Q: What surface does this nanobody cover on its target, a LysR family transcriptional regulator from Alphaproteobacteria?
Target sequence: MLQHRQLEAFNAVMISGSTVRAAELMGVTQPAVSRLIAELEAAVRFGLFDRVRGRLVPTPEGKLFHREVEASFVGLDRLQNAAASIRDYGTGSIRIASLAAAGTVIVP
Starting nanobody: EVQLVESGGGQVETGGSLRLSCQASGSLAGIILVAWFRQRPGKEREFVATISFFFGFITYGSSVKGRFTISRDNAKSTVYLQMNSLKPEDTAVYYCYALSLRSESWGQGTQVTVSS

Predicted starting complex, target first:
Amino acid sequence: MLQHRQLEAFNAVMISGSTVRAAELMGVTQPAVSRLIAELEAAVRFGLFDRVRGRLVPTPEGKLFHREVEASFVGLDRLQNAAASIRDYGTGSIRIASLAAAGTVIVP
Amino acid sequence: EVQLVESGGGQVETGGSLRLSCQASGSLAGIILVAWFRQRPGKEREFVATISFFFGFITYGSSVKGRFTISRDNAKSTVYLQMNSLKPEDTAVYYCYALSLRSESWGQGTQVTVSS
């Protein structure tokens, strides 16, 4: 089962470039980040990182998976925005700012 | 790209309180977490607190736990650090940091000085 903390750790390593930096950003220990990554790799059944000459390098599978993680977080953000818009529509009104974020649509 | 501006720093007496603000602007979609770091005189930069935007995880550095509170106001795109029971050891430049799905950003820092 994929877990939120694992996905956060994965993203932090992908962007910051190291488990040490990711641990600092998340306020946890480096072994905790390494464990979260190992657990995620076990759950997806492929490697996300290799060590190449002592450097942590994303695998091709890791890069592909990160795009899916990105899409999922964008999707969650869209759901949060949609929920706010739905609450506004419950009064019979439409807020132009929410529609502008989704595209150029103006409803009188 | 996210731009971060800290505010709320200043001078306060021991035992006092300050609230730091980190205002985010630019491309706000995809922010995963916001964190506060500080650099005390003569010391390396150290972790203070972090807040996860989607999953609600909050973590504090051991030296500030129980005294500092990180919080978020989504409507204003702002993260706060409420600092209570301040000590001279809390004197530092405080930096806001944002991690997104594609990049990382640092603020310019705000000075906090706690007098004896």

A: It covers a mostly helical surface, where the target's hydrophobic Ile15, Leu25, Met26 and Phe73 lie among acidic Glu8, Glu70 and Asp77. Every structure and outcome here is a prediction, with no measured affinity behind it. Numbering is sequential along each chain, not an antibody scheme. Edited residues are always the binder's, and the partners they touch are the target's.

Q: How does Phe54→Val/Glu104→Trp fare? Phe54 in CDR2 packs against Phe73, Leu76, Asp77 and Gln80, while Glu104 in CDR3 grazes Ile15.

A: The predicted effect is strongly negative. No reliable pose emerges, so contacts cannot explain it. Tryptophan may be too bulky at 104, but either edit could be responsible.

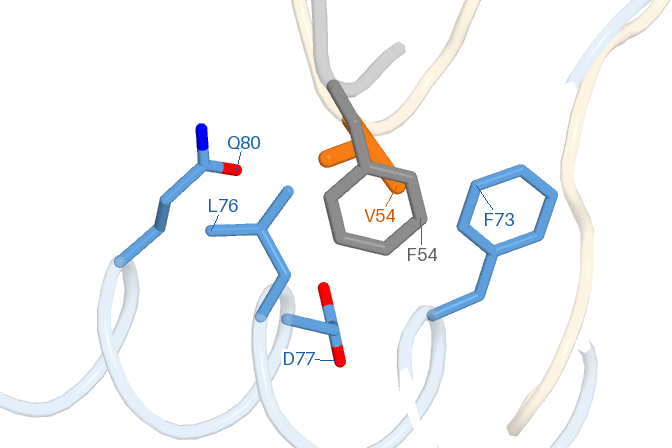
Phe54→Val beside target Phe73, Leu76, Asp77 and Gln80, with the old side chain gray, the new orange and the target blue. Each close-up shows one of several predicted models, with close polar atoms joined by dashes; some don't hold up in repeat predictions, and the text doesn't count them.

Q: What about Phe54→Trp/Phe55→Tyr/Tyr97→Trp/Ser103→Thr? Besides Phe54's patch, this involves Phe55 on His4, Glu8 and Phe73, Tyr97 on Leu25, and Ser103 brushing Ile15.

A: It ranks far lower than the start, without a trustworthy pose. Every side chain grows, so crowding is a possible cause.

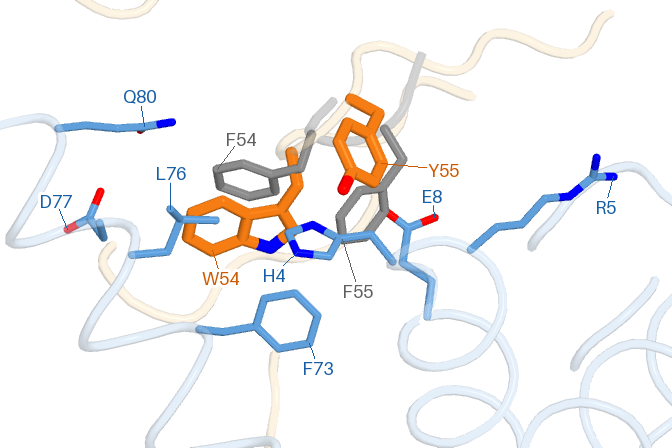
Phe54→Trp/Phe55→Tyr near target His4, Glu8, Phe73 and Asp77.

Q: And Phe54→Lys/Phe55→Ser/Phe57→Ser/Ser100→Gln? The three rings together cover His4, Arg5, Glu8 and the Phe73 patch, and Ser100's backbone hydrogen-bonds to Asn11.

A: The modelled interaction gets weaker. Lys54 forms a salt bridge with Asp77 and Gln100 keeps the backbone bond, but the serines hardly reach the target. Lost packing may outweigh the charge pair, and binder Arg102 now sits near the like-charged target Arg67.

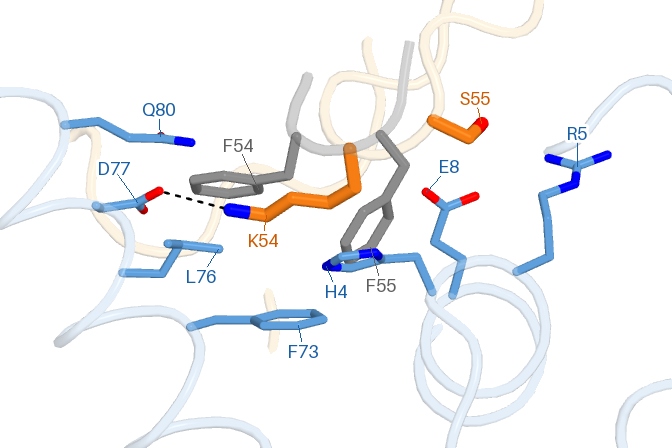
Phe54→Lys/Phe55→Ser near target Arg5, Glu8, Phe73 and Asp77.

Q: In Ala29→Ser/Leu101→Phe, CDR1's Ala29 has no steady partner, and CDR3's Leu101 rests on Glu70 and Phe73. What happens?

A: The ranking holds about level, so the start remains the running best. Phe101 additionally reaches Asn11, His66 and Val69, and Ser29 grazes Asp77. Binder Phe54 loses Gln80 and Phe57 loses Glu8, perhaps cancelling the gain.

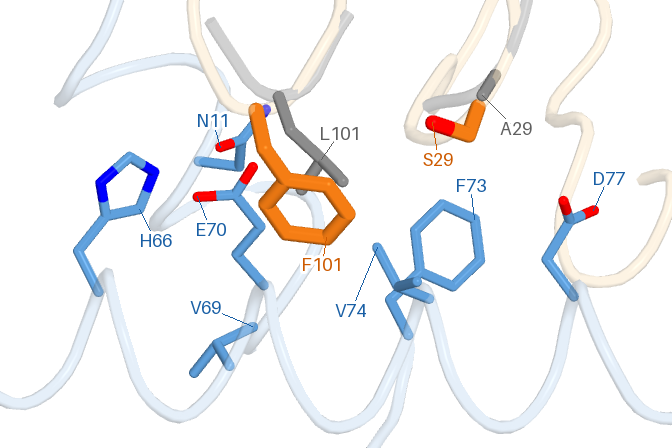
Leu101→Phe/Ala29→Ser with target Asn11, Glu70, Phe73 and Asp77.

Q: What comes of Ile32→Val/Ser52→Val/Phe54→Tyr/Tyr97→Trp? Ile32 and Phe54 touch Phe73, Ser52 hydrogen-bonds to Glu8, and Tyr97 lies on Leu25.

A: The modelled interaction gets much weaker, and the binder's placement is uncertain. Valine cannot make Ser52's side-chain hydrogen bond, though that is only one candidate cause.

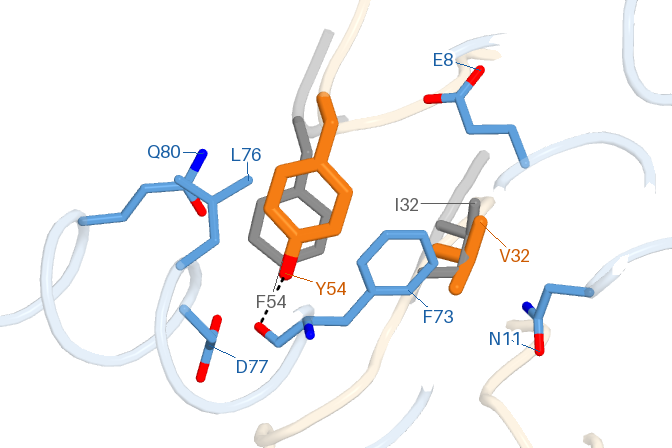
Phe54→Tyr/Ile32→Val near target Glu8, Phe73 and Asp77.

Q: Ala35 only skims Leu25, as Glu104 does Ile15. What does Ala35→Leu/Glu104→Tyr do?

A: This design ranks far lower and has no dependable pose. Both designs with a ring at 104 have now lost their pose, although leucine could also overfill the space at 35.

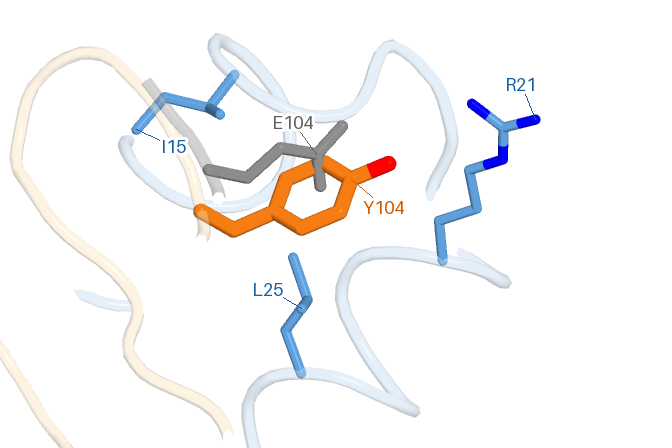
Glu104→Tyr beside target Ile15, Arg21 and Leu25.

Q: How about Ile32→Lys/Leu101→Gln, where both old residues pack against Phe73 and Leu101 also meets Glu70?

A: The predicted effect is negative. The pose shifts and Gln101 hydrogen-bonds to Glu70, but it leaves Phe73, which Lys32 only brushes. The new bond probably does not repay uncovering that aromatic ring.

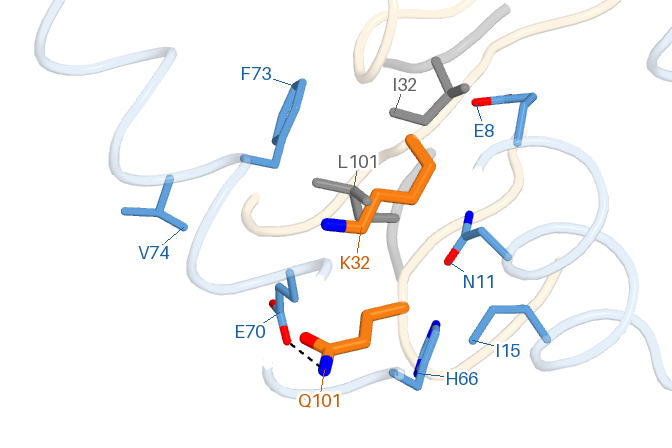
Leu101→Gln/Ile32→Lys around target Glu70 and Phe73.

Q: Leu99 nestles against Ala12, Ile15 and Leu25, and Leu101 against Glu70 and Phe73. What follows from Leu99→Pro/Leu101→Met?

A: A much weaker modelled interaction, with no credible pose. Proline restricts the backbone and has less reach than leucine, so it may disrupt both CDR3's shape and its hydrophobic packing.

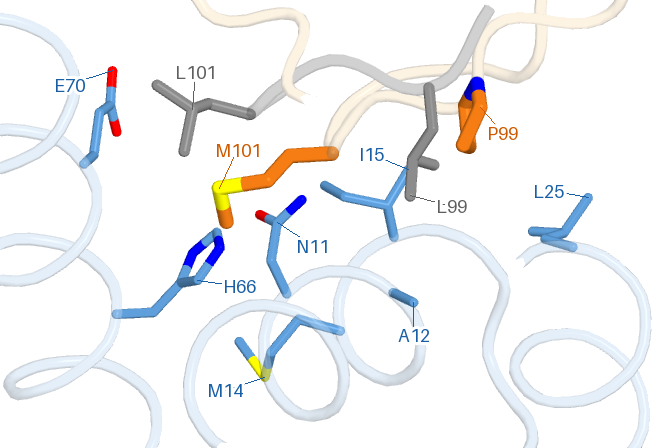
Leu101→Met/Leu99→Pro, laid onto the earlier design's pose, near target Ala12, Ile15, Leu25 and Glu70.

Q: And Ser52→Asn/Arg102→Leu? Ser52 hydrogen-bonds to Glu8, and Arg102 forms a salt bridge with Glu70.

A: It ranks lower. Asn52 preserves the Glu8 bond, whereas Leu102 merely grazes Ile15 and Glu70. The missing charge pair is the likeliest cost, though binder Thr50 also loses its hydrogen bond to the target's Leu25 backbone.

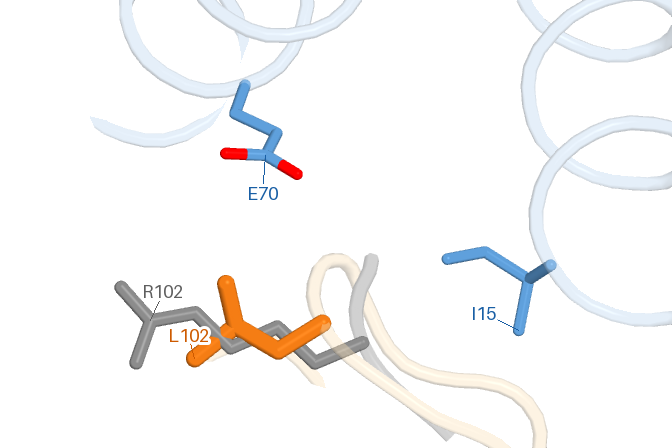
Arg102→Leu beside target Ile15 and Glu70.

Q: Phe54→Tyr/Leu101→Lys changes two residues on Phe73, the first also touching Leu76, Asp77 and Gln80, the second Glu70. What is the result?

A: The modelled interaction gets weaker. Tyr54 keeps all but Gln80. Lys101 lies against Glu70 without a salt bridge and gives up Phe73, again suggesting that 101 should help cover that ring.

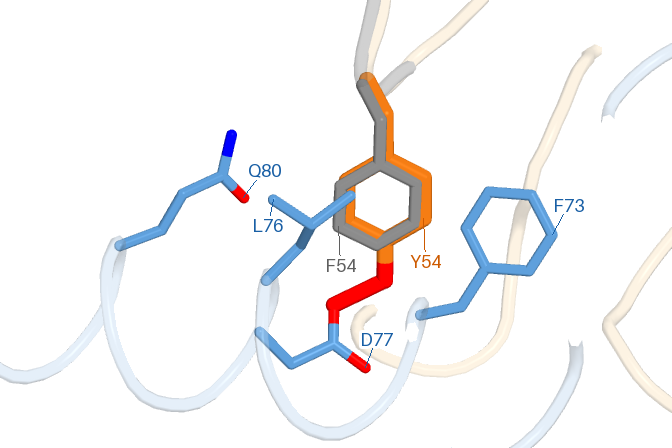
Phe54→Tyr with target Phe73, Leu76, Asp77 and Gln80.

Q: What of Leu33→Tyr/Leu101→Phe? Leu33 in CDR1 lightly touches Leu25 and Met26, and Leu101 sits on Glu70 and Phe73.

A: The predicted effect is positive, and this becomes the running best. In a shifted pose, Tyr33 packs against Glu8, Leu25 and Met26 and hydrogen-bonds to Glu8, while Phe101 adds Val74. Since Phe101 brought no gain alongside Ser29, the better-filled space at 33 probably matters, alone or in combination.

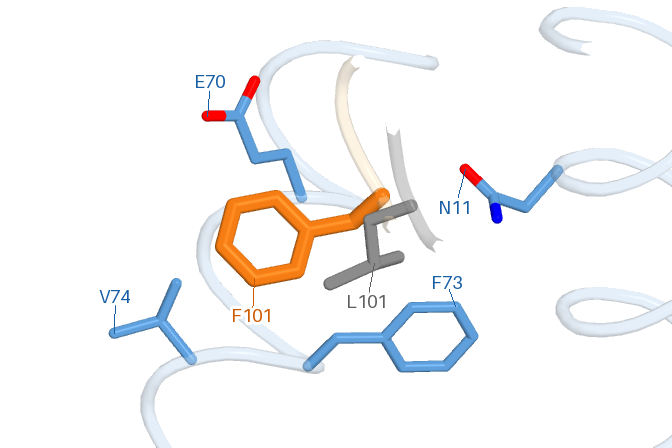
Leu101→Phe with target Asn11, Glu70, Phe73 and Val74.

Q: From there, how does Tyr33→Ile/Phe54→Lys do? Tyr33 spans Glu8, Leu25 and Met26, and Phe54 now rests on Leu76 and Asp77.

A: It ranks lower than the running best. The pose moves and Lys54 pairs with Asp77, but Ile33 loses Glu8 and only skims Leu25 and Met26. That fits a need for tyrosine's reach.

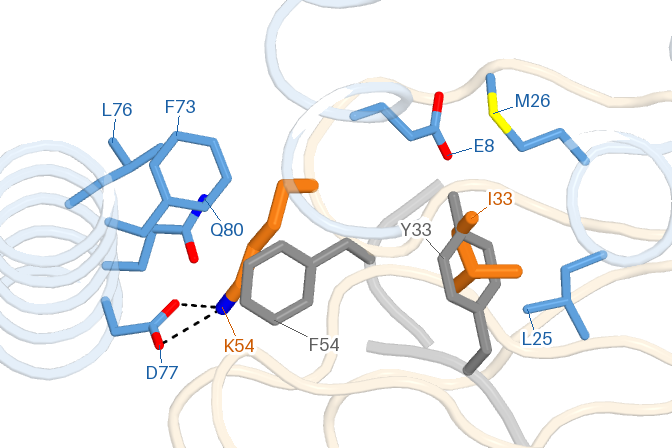
Phe54→Lys/Tyr33→Ile near target Glu8, Leu25, Met26 and Asp77.

Q: And Phe55→Tyr/Tyr97→Arg/Arg102→Gln/Glu104→Asp? Phe55 touches His4 and Glu8, Tyr97 covers Arg21 and Leu25, and Arg102 and Glu104 form salt bridges with Glu70 and Arg21 respectively.

A: The predicted effect is large and negative. The pose shifts, and Tyr55 gains a backbone hydrogen bond to Glu8, but both salt bridges vanish. Arg97 keeps only Leu25, possibly repelled by target Arg21. Poorer charge matching is the likely cause.

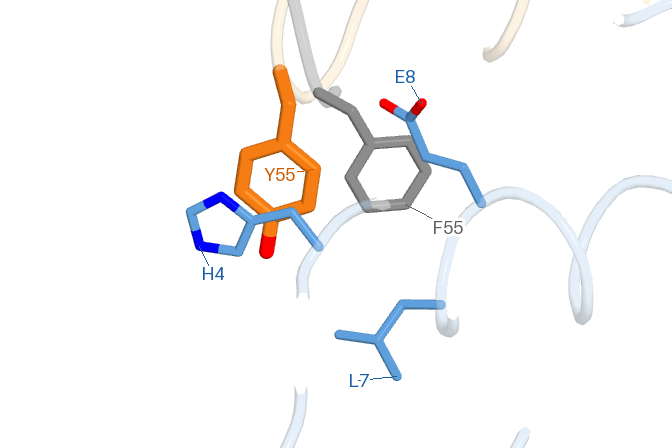
Phe55→Tyr near target His4, Leu7 and Glu8, with the old binder laid onto the new pose.

Q: What about Ala29→Ser/Ser100→Gly? Ala29 has no lasting contact, and Ser100 now just brushes Asn11 and Ile15.

A: The modelled interaction gets stronger, making this the running best. Gly100 restores the backbone hydrogen bond to Asn11, while Ser29 finds no steady partner. Glycine's flexibility may help the loop settle in this pose.

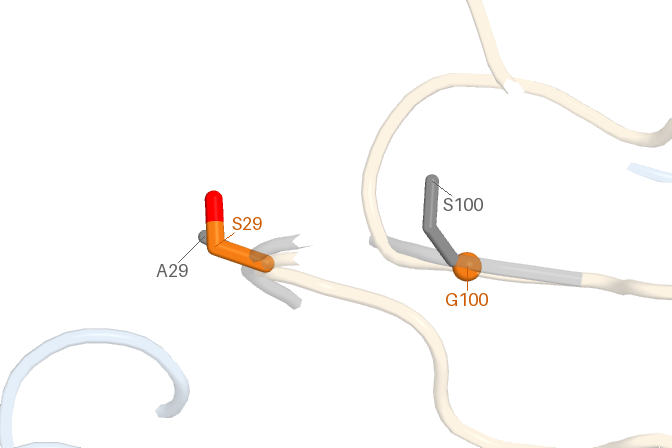
Ser100→Gly/Ala29→Ser, with no target residue close enough to be drawn.

Q: Phe54 lies on Phe73, Leu76 and Asp77, with a backbone hydrogen bond to Gln80, and Phe101 lies on Phe73 and Val74. What does Phe54→Gly/Phe101→Ser do?

A: The predicted effect is about neutral, and the running best stands. Gly54 scarcely touches Gln80, while Ser101 packs against Glu70 and Phe73. The contacts don't explain this tolerance, but neither ring appears essential here.

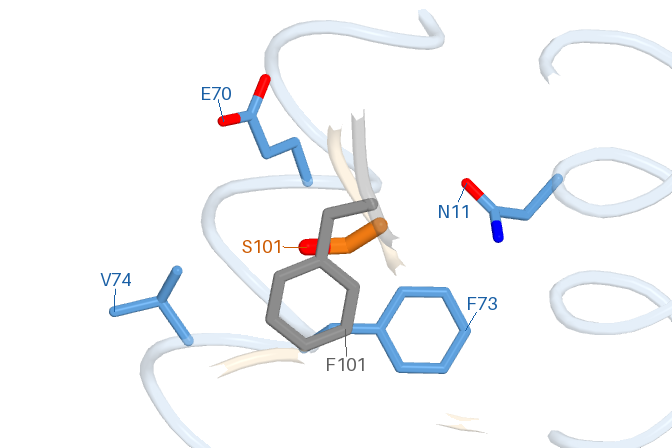
Phe101→Ser with target Asn11, Glu70, Phe73 and Val74.

Q: How does Phe54→Tyr/Tyr97→His/Leu99→Arg/Arg102→Ser fare? Beyond Phe54's patch, Tyr97 covers Arg21 and Leu25, Leu99 meets Ala12, Ile15, Ser16 and Leu25, and Arg102 pairs with Glu70.

A: It ranks far lower, with no convincing pose. Putting a charge into Leu99's largely hydrophobic site while removing the Glu70 salt bridge could plausibly account for that.

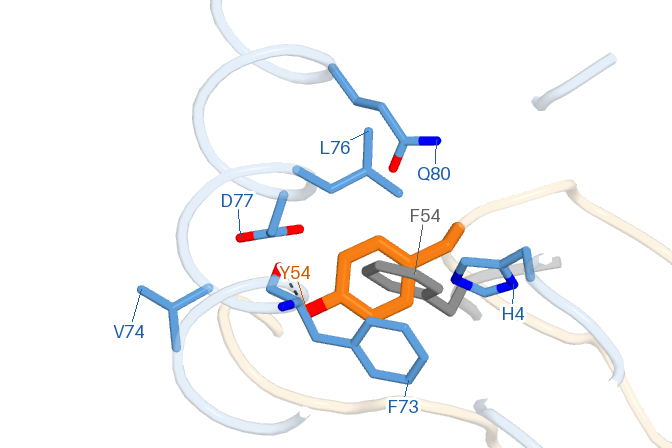
Phe54→Tyr near target Phe73, Leu76, Asp77 and Gln80.

Q: And Ile32→Ser/Phe54→Arg? Both old residues touch Phe73, and Phe54 also meets Leu76, Asp77 and Gln80.

A: The modelled interaction is essentially unchanged, so neither edit is kept. Arg54 forms a salt bridge with Asp77 and still covers Phe73 and Leu76. That may offset Ser32 leaving Phe73 and binder Tyr33 losing Glu8.

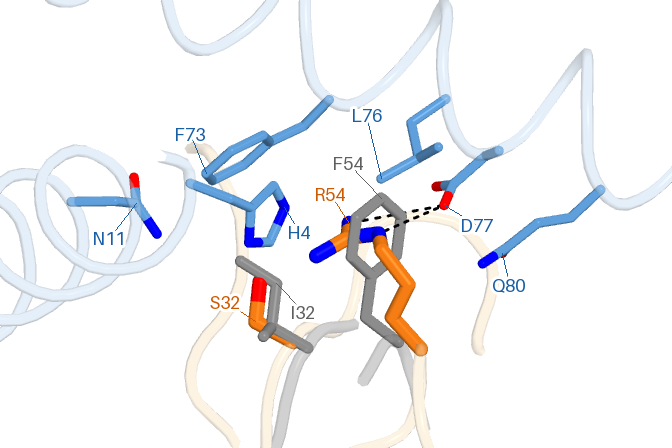
Phe54→Arg/Ile32→Ser near target Asn11, Phe73, Leu76 and Asp77.

Q: What happens with Ile32→Met/Phe53→Ile/Phe54→Lys/Ile58→Thr? Ile32 and Phe54 have those same partners, while Phe53 and Ile58 have no steady ones.

A: It ranks higher and becomes the running best. Met32 reaches Glu8 as well as Phe73, and Lys54 pairs with Asp77 and touches Gln80. Ile53 and Thr58 stay off the target. Binder Thr50 regains its bond to the Leu25 backbone, though Tyr33 and Phe55 lose Glu8. The salt bridge may pay off because nearby packing survives, but no edit can be credited alone.

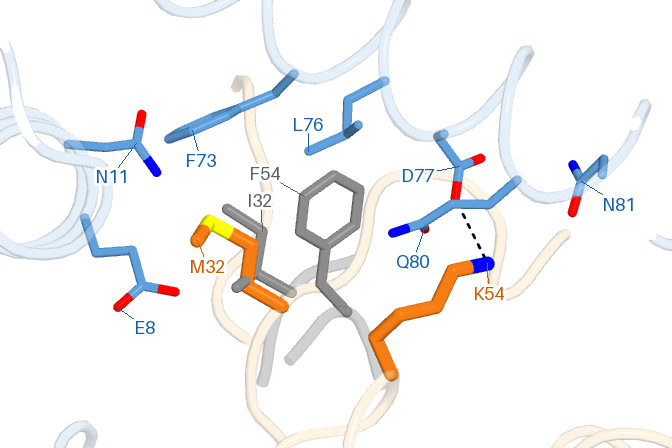
Phe54→Lys/Ile32→Met with target Glu8, Phe73, Asp77 and Gln80.

Q: Which design is best overall?

A: That one, carrying Ala29→Ser/Ile32→Met/Leu33→Tyr/Phe53→Ile/Phe54→Lys/Ile58→Thr/Ser100→Gly/Leu101→Phe. It ranks far higher than the start and has a confidently predicted interface, in which binder Ser29 also hydrogen-bonds to target Asp77.
Final sequence: EVQLVESGGGQVETGGSLRLSCQASGSLSGIMYVAWFRQRPGKEREFVATISIKFGFTTYGSSVKGRFTISRDNAKSTVYLQMNSLKPEDTAVYYCYALGFRSESWGQGTQVTVSS

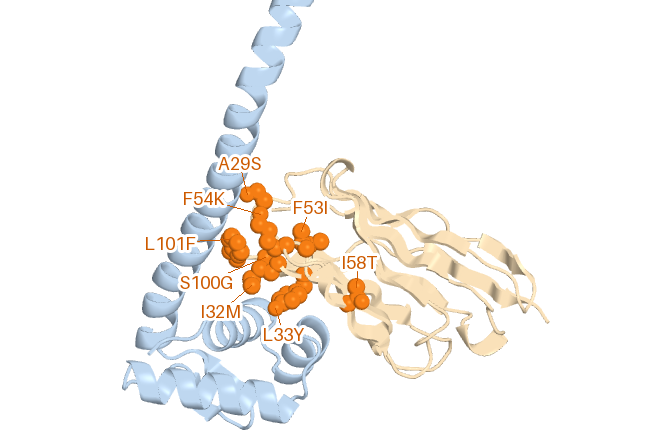
The whole final complex, target pale blue and binder pale orange, with side chains that differ from the start as orange spheres.

Q: What does this target want from a binder?

A: The predictions favor hydrophobic cover for two patches. Binder Tyr33, Tyr97 and Leu99 share the one formed by target Ala12, Ile15, Leu25 and Met26. Binder Met32 and Phe101 cover target Phe73, although serine is tolerated at either position in the combinations seen.

They also favor positive charges facing the target's acids, with Arg102 at Glu70 and Lys54 at Asp77, provided the surrounding packing remains. Binder Gly100 adds a backbone hydrogen bond to target Asn11, and Thr50 bonds to the backbone of target Leu25.

What to avoid is less certain, because the edits come in groups. Lower-ranking designs include those that replace Leu99, Tyr97, Arg102 or Glu104, shrink Tyr33, strip the rings from both 55 and 57, or put lysine or glutamine at 101, where they fail to cover target Phe73.